Designing an antibody Fv against an insect Suppressor of forked protein

The target is a Suppressor of forked domain-containing protein from Hexapoda, possibly a single domain of it: MTEERLHIDWGNDKLYRTQKLVEKNPYDLESWSLLLREAQTKHISEVRALYEHLIGIFPNASRYWRIYIEHEVNMLADEIQKL

The starting Fv, numbered sequentially along each chain: VH: QVQLQESGPGLVKPSETLSLTCTVSGGPLITRINYWGWIRQPPGKGLEWIGSIDYKEITYYNPSLKSRVTISVDTSKNQFSLKMNSMTAADTAVYYCARLLLGISDDENDEKYLMIAYWGQGTLVTVSS VL: QSALTQPPSVSGAPGQRVAISCTGSSANIGAGYDVHWYQQLPRTAPKLLIYGNDKRLSGVPDRFSGSQSGTSASLVITGLQPEDEADYFCQSQEGSITIQVFGTGTKVTVL

Backbone model:
Amino acid sequence: MTEERLHIDWGNDKLYRTQKLVEKNPYDLESWSLLLREAQTKHISEVRALYEHLIGIFPNASRYWRIYIEHEVNMLADEIQKL
Amino acid sequence: QVQLQESGPGLVKPSETLSLTCTVSGGPLITRINYWGWIRQPPGKGLEWIGSIDYKEITYYNPSLKSRVTISVDTSKNQFSLKMNSMTAADTAVYYCARLLLGISDDENDEKYLMIAYWGQGTLVTVSS
Amino acid sequence: QSALTQPPSVSGAPGQRVAISCTGSSANIGAGYDVHWYQQLPRTAPKLLIYGNDKRLSGVPDRFSGSQSGTSASLVITGLQPEDEADYFCQSQEGSITIQVFGTGTKVTVL
Repeated sequence: MTEERLHIDWGNDKLYRTQKLVEKNPYDLESWSLLLREAQTKHISEVRALYEHLIGIFPNASRYWRIYIEHEVNMLADEIQKL
Repeated sequence: QVQLQESGPGLVKPSETLSLTCTVSGGPLITRINYWGWIRQPPGKGLEWIGSIDYKEITYYNPSLKSRVTISVDTSKNQFSLKMNSMTAADTAVYYCARLLLGISDDENDEKYLMIAYWGQGTLVTVSS
Repeated sequence: QSALTQPPSVSGAPGQRVAISCTGSSANIGAGYDVHWYQQLPRTAPKLLIYGNDKRLSGVPDRFSGSQSGTSASLVITGLQPEDEADYFCQSQEGSITIQVFGTGTKVTVL
């Protein structure tokens, strides 16, 4: 990853600290689990970079791919329903 | 919100090259779960996949068209493009750009698949002398 | 590469059930590639309806259902409505997930 650190407005000091933990140790799965539960409550555009980073680290983890894909599909459904 | 906008000429002379561009807005072009594709539909007929490009910029083409098709991406403009050589009247069709999205099958193997998640409005290309 | 075969047309009265077959081969559906379905209303682009064999996109009425068995798939519309009159296409992969194949298309007519 050649990008700067992820900038997500968590609105919660605990979550900013949790993000720091995964930045320091990308294999901290408990911290990832906490971030992912919160990420799923946000609009996909706010968290897409987090999902991309996650699956870049864990390309064989189907669970993480499903979380990302389902969040994108939820946005697609909203687009179609506007008709 | 991701949107797709085709642009290019609506009329092409026989033997010339078709060049179409799709502008993507509302989201990044390059993500691990998006492929970008071109699909065409002759008037009153079915759908034919032309080709796609993935996040690594690797291209995949319909074997029946591969010899005359090139798909490319310009990340600085958030665009991807289609060039098709040696156009004939049989190539007259509505051309769609498309967002292809990875999914994961429910089977125990977690096989991936691609579905066409979003279609552009399409642009009619007529090949006529 | 082979197209997936669909009946050219099916019809039903409002409230009735119609089924659209999508017949493939051992190289596509029979190799385990999932089937996706698109609805194309007149003079519009297709839109995704069913993906992963049987998953309805959120907002698609539950009268639409998909299934797959062997080398074939099926889209069923129950409680047929006038607005369901459209062309329907199935789609899968052949040889690898990067090679897309479409069905021949089915016109649904509401009588």

Every structure and outcome here is a computed prediction, and none has been tested at the bench.

1. What does VH p.Leu102Lys, in CDR-H3, do to the starting design? Prediction: affinity is essentially unchanged in the calculation, and the swap is not kept. Lysine's long hydrocarbon stem lies against target Trp65, as leucine did. VH Tyr113 and Met115 reach target Ile69, while VH Ile104 and Ser105 lose their backbone hydrogen bonds to target Arg66, so gains and losses may cancel.

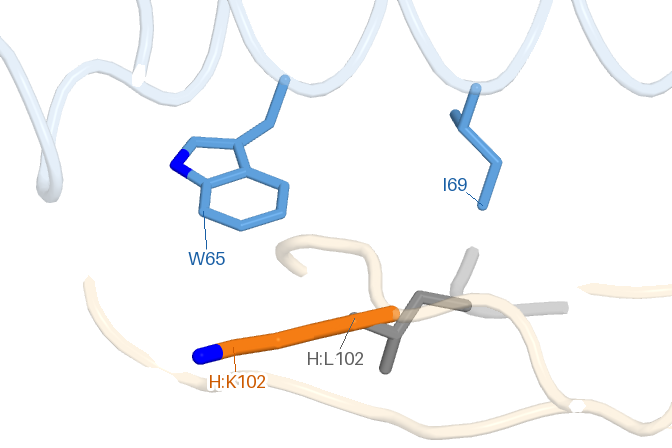
VH p.Leu102Lys with target Trp65 and Ile69, showing the old side chain in gray, the new one in orange and target residues in blue. The close-ups each come from a single predicted structure, whose polar contacts are dashed; only those that persist from model to model count as bonds in the text.

2. How does a candidate fare with VH p.Arg32Gly in CDR-H1, VH p.Ala117Pro in CDR-H3 and VL p.Leu57Ile in CDR-L2? Prediction: it is disfavored by the calculation and dropped. The complex can no longer be modelled reliably. VH Arg32 had formed a salt bridge with target Glu52 and rested against target Ile55 and Trp65, which glycine has no side chain to do. That may contribute, but the three swaps cannot be separated.

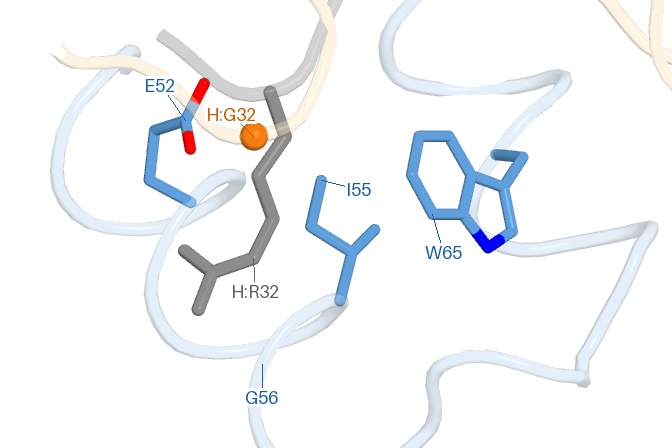
VH p.Arg32Gly with target Glu52, Ile55 and Trp65.

3. What follows from VL p.Ser58Phe in CDR-L2? Prediction: computed affinity holds about level, and serine stays. The phenyl ring settles against target Ala77, which serine only grazed, and the backbone of VH Val2 gains a hydrogen bond to target Glu79. These additions seem to be worth little.

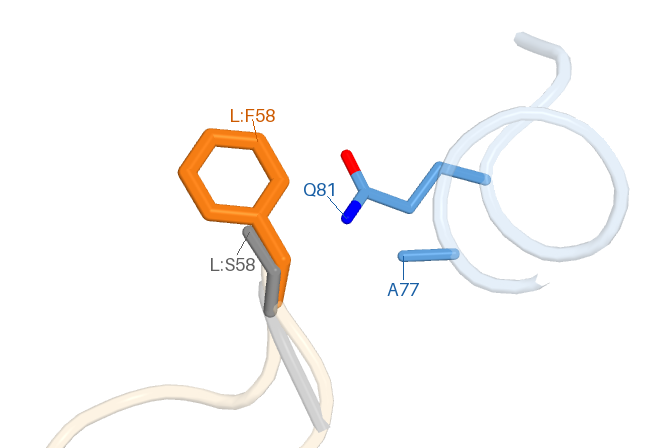
VL p.Ser58Phe with target Ala77 and Gln81.

4. What happens when VH p.Arg32Ile, VH p.Asp110Gly in CDR-H3 and VL p.Lys55Tyr in CDR-L2 come together? Prediction: the calculation favors this candidate, which becomes the working design. VH Ile32 gives up the salt bridge to target Glu52 but keeps the backbone hydrogen bond and packing. VH Gly110 lets go of target Ser62 and Arg66, while VL Tyr55 hydrogen-bonds to and lies against that arginine, where lysine had no lasting contact. The Fv shifts, bringing VH Tyr113 and Met115 onto target Ile69. No single swap can take the credit.

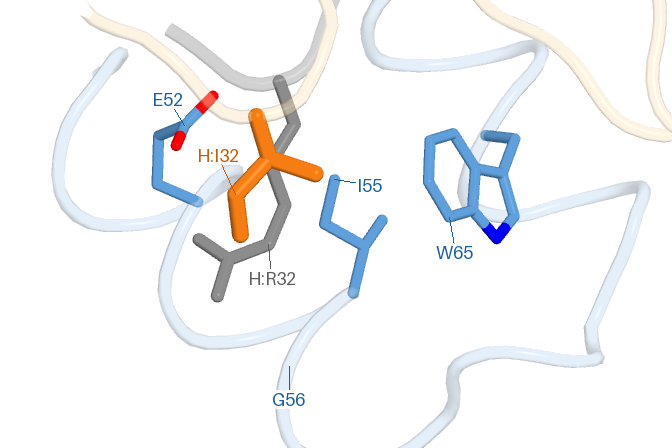
VH p.Arg32Ile with target Glu52, Ile55 and Trp65.

5. What is the effect of VH p.Ile32Phe, p.Leu102Val and p.Ile104Leu, the last two in CDR-H3, with framework swap VL p.Tyr51Ile? Prediction: modelled affinity falls sharply, and the candidate is discarded. VH Phe32 loses touch with target Trp65, though VH Val102 and Leu104 still meet it. VL Tyr51 had hydrogen-bonded to target Glu70, which isoleucine cannot do, and the bond from VL Tyr55 to target Arg66 also goes. Weaker polar anchoring by VL is one possible cause.

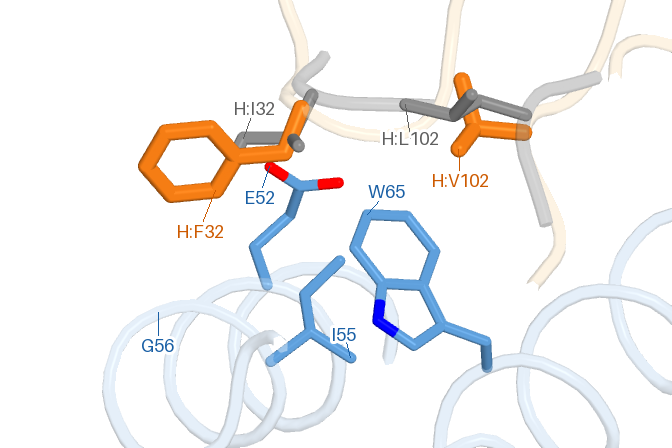
VH p.Ile32Phe and p.Leu102Val with target Glu52, Ile55 and Trp65.

6. How does VH p.Asp106His, in CDR-H3, compare with the working design? Prediction: the swap is disfavored by the calculation, so aspartate remains. Histidine touches and hydrogen-bonds to target Arg66 but, being mostly neutral, does not replace aspartate's salt bridge. VH Tyr113 and Met115 also leave target Ile69. Either the lost charge pair or the loosened loop could account for the result.

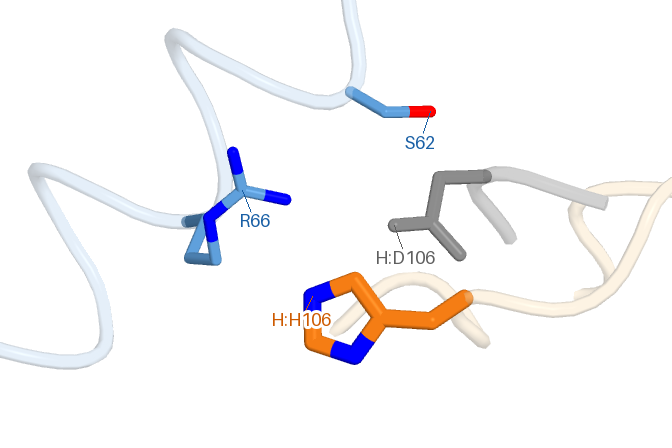
VH p.Asp106His with target Ser62 and Arg66.

7. What comes of VH p.Ile32Gln and p.Ile33Val in CDR-H1, plus VH p.Tyr113Lys in CDR-H3? Prediction: expected affinity falls steeply, and none is kept. No dependable binding arrangement emerges. The original residues together covered target Ile55, Trp65, Tyr68 and Ile69. Making several of them smaller or more polar at once plausibly leaves this nonpolar surface poorly matched.

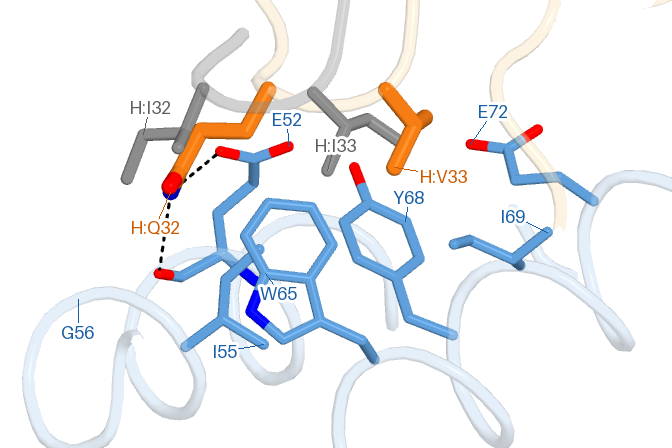
VH p.Ile32Gln and p.Ile33Val with target Glu52, Ile55, Trp65 and Tyr68.

8. What does VH p.Ile104Glu do alone? Prediction: computed affinity falls, and isoleucine is retained. Glutamate still lies against target Ser62 and Trp65 and adds a hydrogen bond to the Ser62 backbone, while VH Lys112 gains contacts with target Pro59 and Trp65. The likely cost is drawing a carboxylate out of water beside an aromatic ring, which the new contacts do not repay.

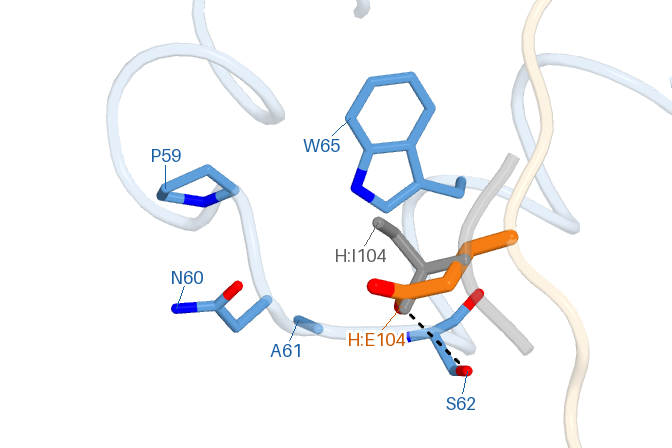
VH p.Ile104Glu with target Pro59, Ser62 and Trp65.

9. How does VH p.Leu102Lys fare in the present working design? Prediction: modelled affinity rises, and the swap is carried forward. Lysine again takes leucine's place against target Trp65. VH Ile32 slips off that ring, but VH Ile33 gains a backbone hydrogen bond to target Glu52 and contact with target Ile69. Since the same swap was neutral in candidate 1, its benefit seems to depend on how the surrounding loops sit.

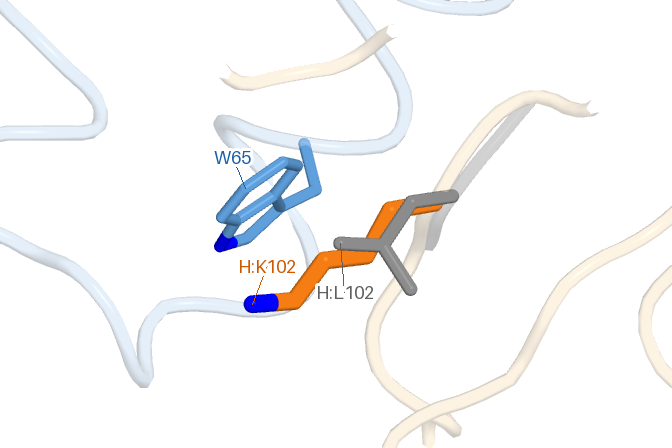
VH p.Leu102Lys with target Trp65.

10. What results from VH p.Ile30Arg and p.Ile32Arg in CDR-H1, with VH p.Lys112Pro and p.Tyr118Thr in CDR-H3? Prediction: the set is favored by the calculation and becomes the working design. VH Arg32 restores the salt bridge to target Glu52 and extends its packing to target Gly56. VH positions 30 and 112 make no persistent target contact before or after, and VH Thr118 forfeits tyrosine's hydrogen bond to the target Glu72 backbone. The salt bridge is a tempting explanation, but indirect effects on loop shape are also possible.

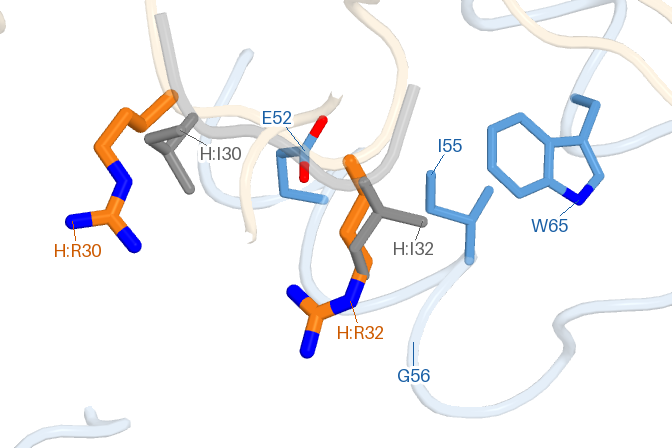
VH p.Ile32Arg and p.Ile30Arg with target Glu52, Ile55 and Gly56.

11. Where does VL p.Tyr55Asp leave the design? Prediction: expected affinity is about the same, and tyrosine stays. Aspartate exchanges the ring's packing against target Arg66 for a salt bridge. An arginine can pair with either an aromatic face or an acid, and here the two appear roughly equivalent.

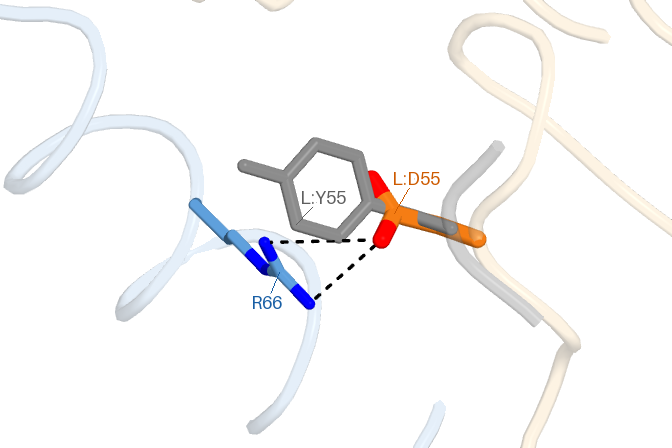
VL p.Tyr55Asp with target Arg66.

12. What about VH p.Leu101Val and p.Ala117Val, both in CDR-H3, with VL p.Tyr55Glu? Prediction: the calculation disfavors the combination, and it is set aside. VL Glu55 both touches and forms a salt bridge with target Arg66, and VH Val117 meets target Val73. However, the shorter VH Val101 only brushes target Ile69, and VH Tyr113 and VL Tyr51 lose that residue too. Uncovering Ile69 may outweigh the gains.

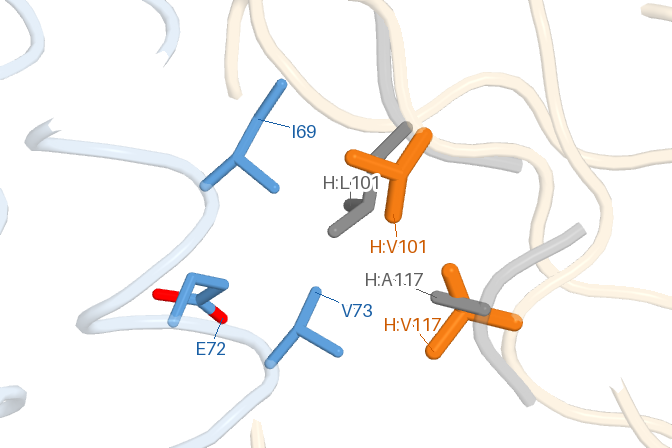
VH p.Leu101Val and p.Ala117Val with target Ile69 and Val73.

13. What does VH p.Ile104Val change? Prediction: modelled affinity hardly moves, so the working design stands. Valine no longer reaches target Asn60 but stays against target Ser62 and Trp65, and the backbones of VH Val104 and Asp106 hydrogen-bond to that serine. Set beside the glutamate result, this suggests that nonpolar character matters more here than one extra carbon.

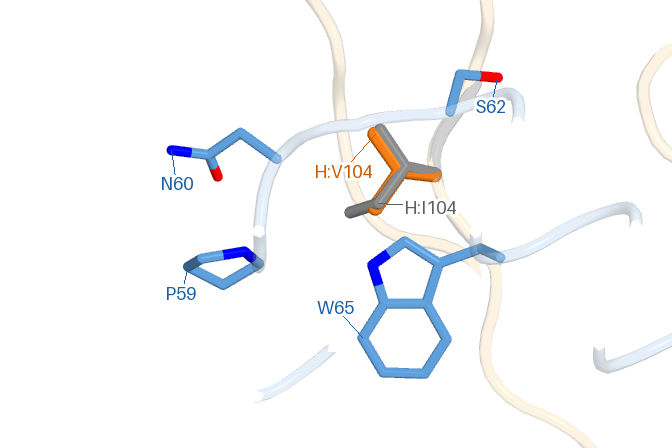
VH p.Ile104Val with target Asn60, Ser62 and Trp65.

14. What is the outcome of VH p.Arg32Gln by itself? Prediction: the calculation finds little difference, and arginine is kept. Glutamine loses the salt bridge and the contact with target Gly56, but it hydrogen-bonds to both the side chain and backbone of target Glu52 and still rests on target Ile55. A positive charge therefore seems dispensable, which cautions against crediting candidate 10 to the salt bridge alone.

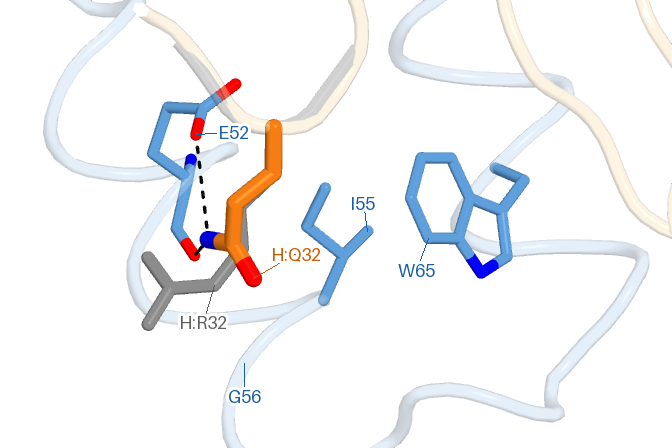
VH p.Arg32Gln with target Glu52, Ile55 and Gly56.

15. How do CDR-H1 swaps VH p.Pro28Met and p.Arg32Leu fare alongside VL p.Tyr51Arg and p.Tyr55Gly? Prediction: computed affinity falls a long way, and all four are dropped. VH Met28 abandons target Arg48, VH Leu32 keeps only its backbone bond to target Glu52 and contact with Ile55, and VL Gly55 releases target Arg66. VL Arg51 forms a salt bridge with target Glu70 but leaves Ile69, and the Fv moves. The scattered losses probably add up.

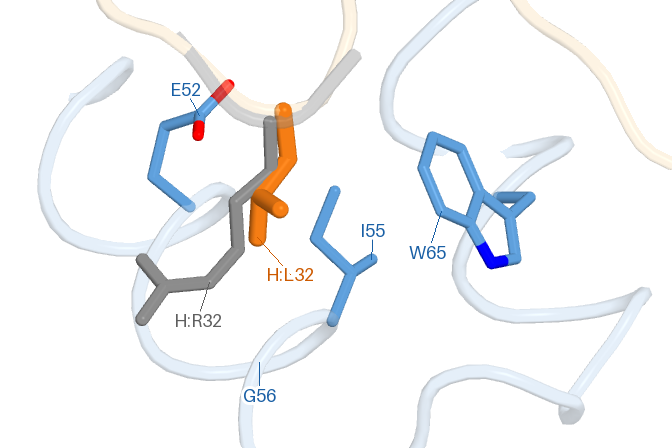
VH p.Arg32Leu with target Glu52, Ile55 and Gly56.

16. What follows from VH p.Arg32Lys, p.Leu101Glu and p.Ile104Leu? Prediction: the candidate is strongly disfavored by the calculation and goes no further. VH Leu104 preserves isoleucine's contacts, whereas VH Lys32 loses the salt bridge to target Glu52 and the packing on Ile55 and Gly56. VH Glu101 puts a negative charge against target Ile69 and near target Glu72. The Fv shifts, and the salt bridge from VH Arg99 to Glu72 breaks. Repulsion is a plausible contributor, though not tested alone.

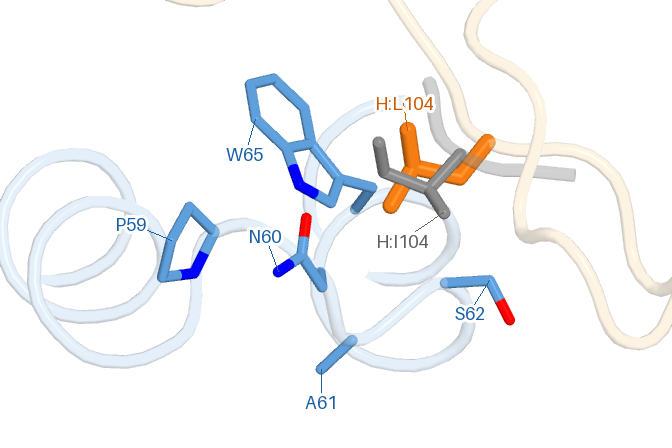
VH p.Ile104Leu with target Asn60, Ser62 and Trp65.

17. What happens with VH p.Gly26Arg and p.Ile33Val in CDR-H1, VH p.Ser105Phe in CDR-H3 and VL p.Tyr55Leu? Prediction: expected affinity falls heavily, and the working design is unchanged. VH positions 26 and 105 remain at the fringe of target Arg48 and Ser62, respectively, and VL Leu55 still meets target Arg66. VH Val33 and VL Tyr51 lose contact with target Ile69, but such modest changes do not fully explain so large a drop.

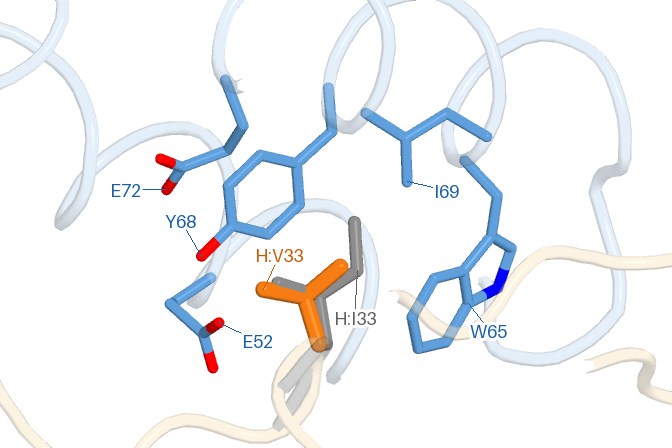
VH p.Ile33Val with target Trp65, Tyr68 and Ile69.

18. What do the CDR-H3 swaps VH p.Leu101Ala, p.Lys102Leu and p.Glu111Asn do together with VL p.Tyr55Lys? Prediction: the calculation strongly disfavors them, and they are not kept. The model finds no trustworthy placement for the Fv. Alanine removes most of the side chain that covered target Ile69, and the swaps at VH 102 and VL 55 reverse changes from earlier favored candidates. The share of each is unknown.

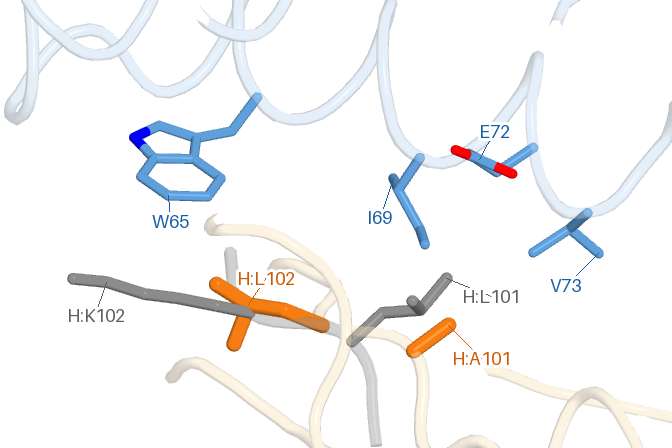
VH p.Lys102Leu and p.Leu101Ala with target Trp65 and Ile69.

The best design overall is candidate 10, with a confidently modelled interface and predicted affinity far above the start. It carries VH p.Ile30Arg, p.Leu102Lys, p.Asp110Gly, p.Lys112Pro and p.Tyr118Thr, and VL p.Lys55Tyr, with VH position 32 back at its original arginine.

Its sequence is: VH: QVQLQESGPGLVKPSETLSLTCTVSGGPLRTRINYWGWIRQPPGKGLEWIGSIDYKEITYYNPSLKSRVTISVDTSKNQFSLKMNSMTAADTAVYYCARLLKGISDDENGEPYLMIATWGQGTLVTVSS VL: QSALTQPPSVSGAPGQRVAISCTGSSANIGAGYDVHWYQQLPRTAPKLLIYGNDYRLSGVPDRFSGSQSGTSASLVITGLQPEDEADYFCQSQEGSITIQVFGTGTKVTVL

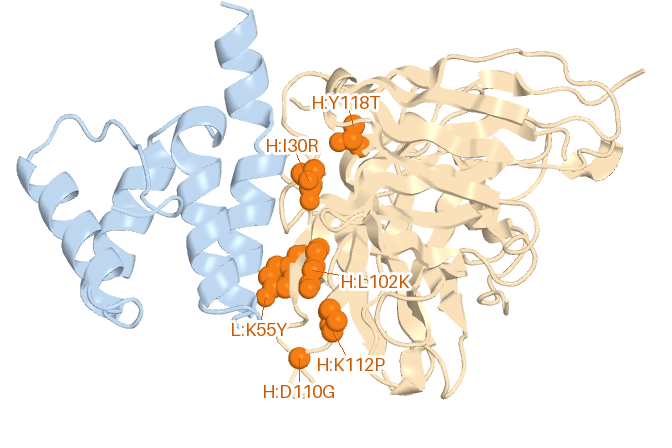
The whole final complex, with the target in pale blue, the Fv in pale orange and side chains that differ from the start as orange spheres.

What this target wants, as far as the predictions go, is good cover for the helical surface around its Trp65, Tyr68 and Ile69. They favor nonpolar or aromatic side chains at VH 33, 101, 113 and 115, isoleucine or valine at VH 104, and, with the right neighbors, lysine at VH 102.

Around that patch, they favor partners for the target's charges. Target Glu52 takes backbone hydrogen bonds from VH 32 and 33, with arginine or glutamine serving about equally at 32. Target Glu72 pairs with VH Arg99, and target Glu70 with the hydroxyl of VL Tyr51. Target Arg66 accepts tyrosine or aspartate at VL 55. Aspartate is preferred to histidine at VH 106, although its salt bridge is not among the final design's contacts.

The calculations argue against an acid at VH 104. They also caution against shortening VH Ile33 or Leu101, placing an acid at VH 101 near target Glu72, or replacing VL Tyr51, though these swaps were seen only in combinations. An added salt bridge or hydrogen bond does not by itself assure higher predicted affinity, especially when nonpolar packing is given up for it.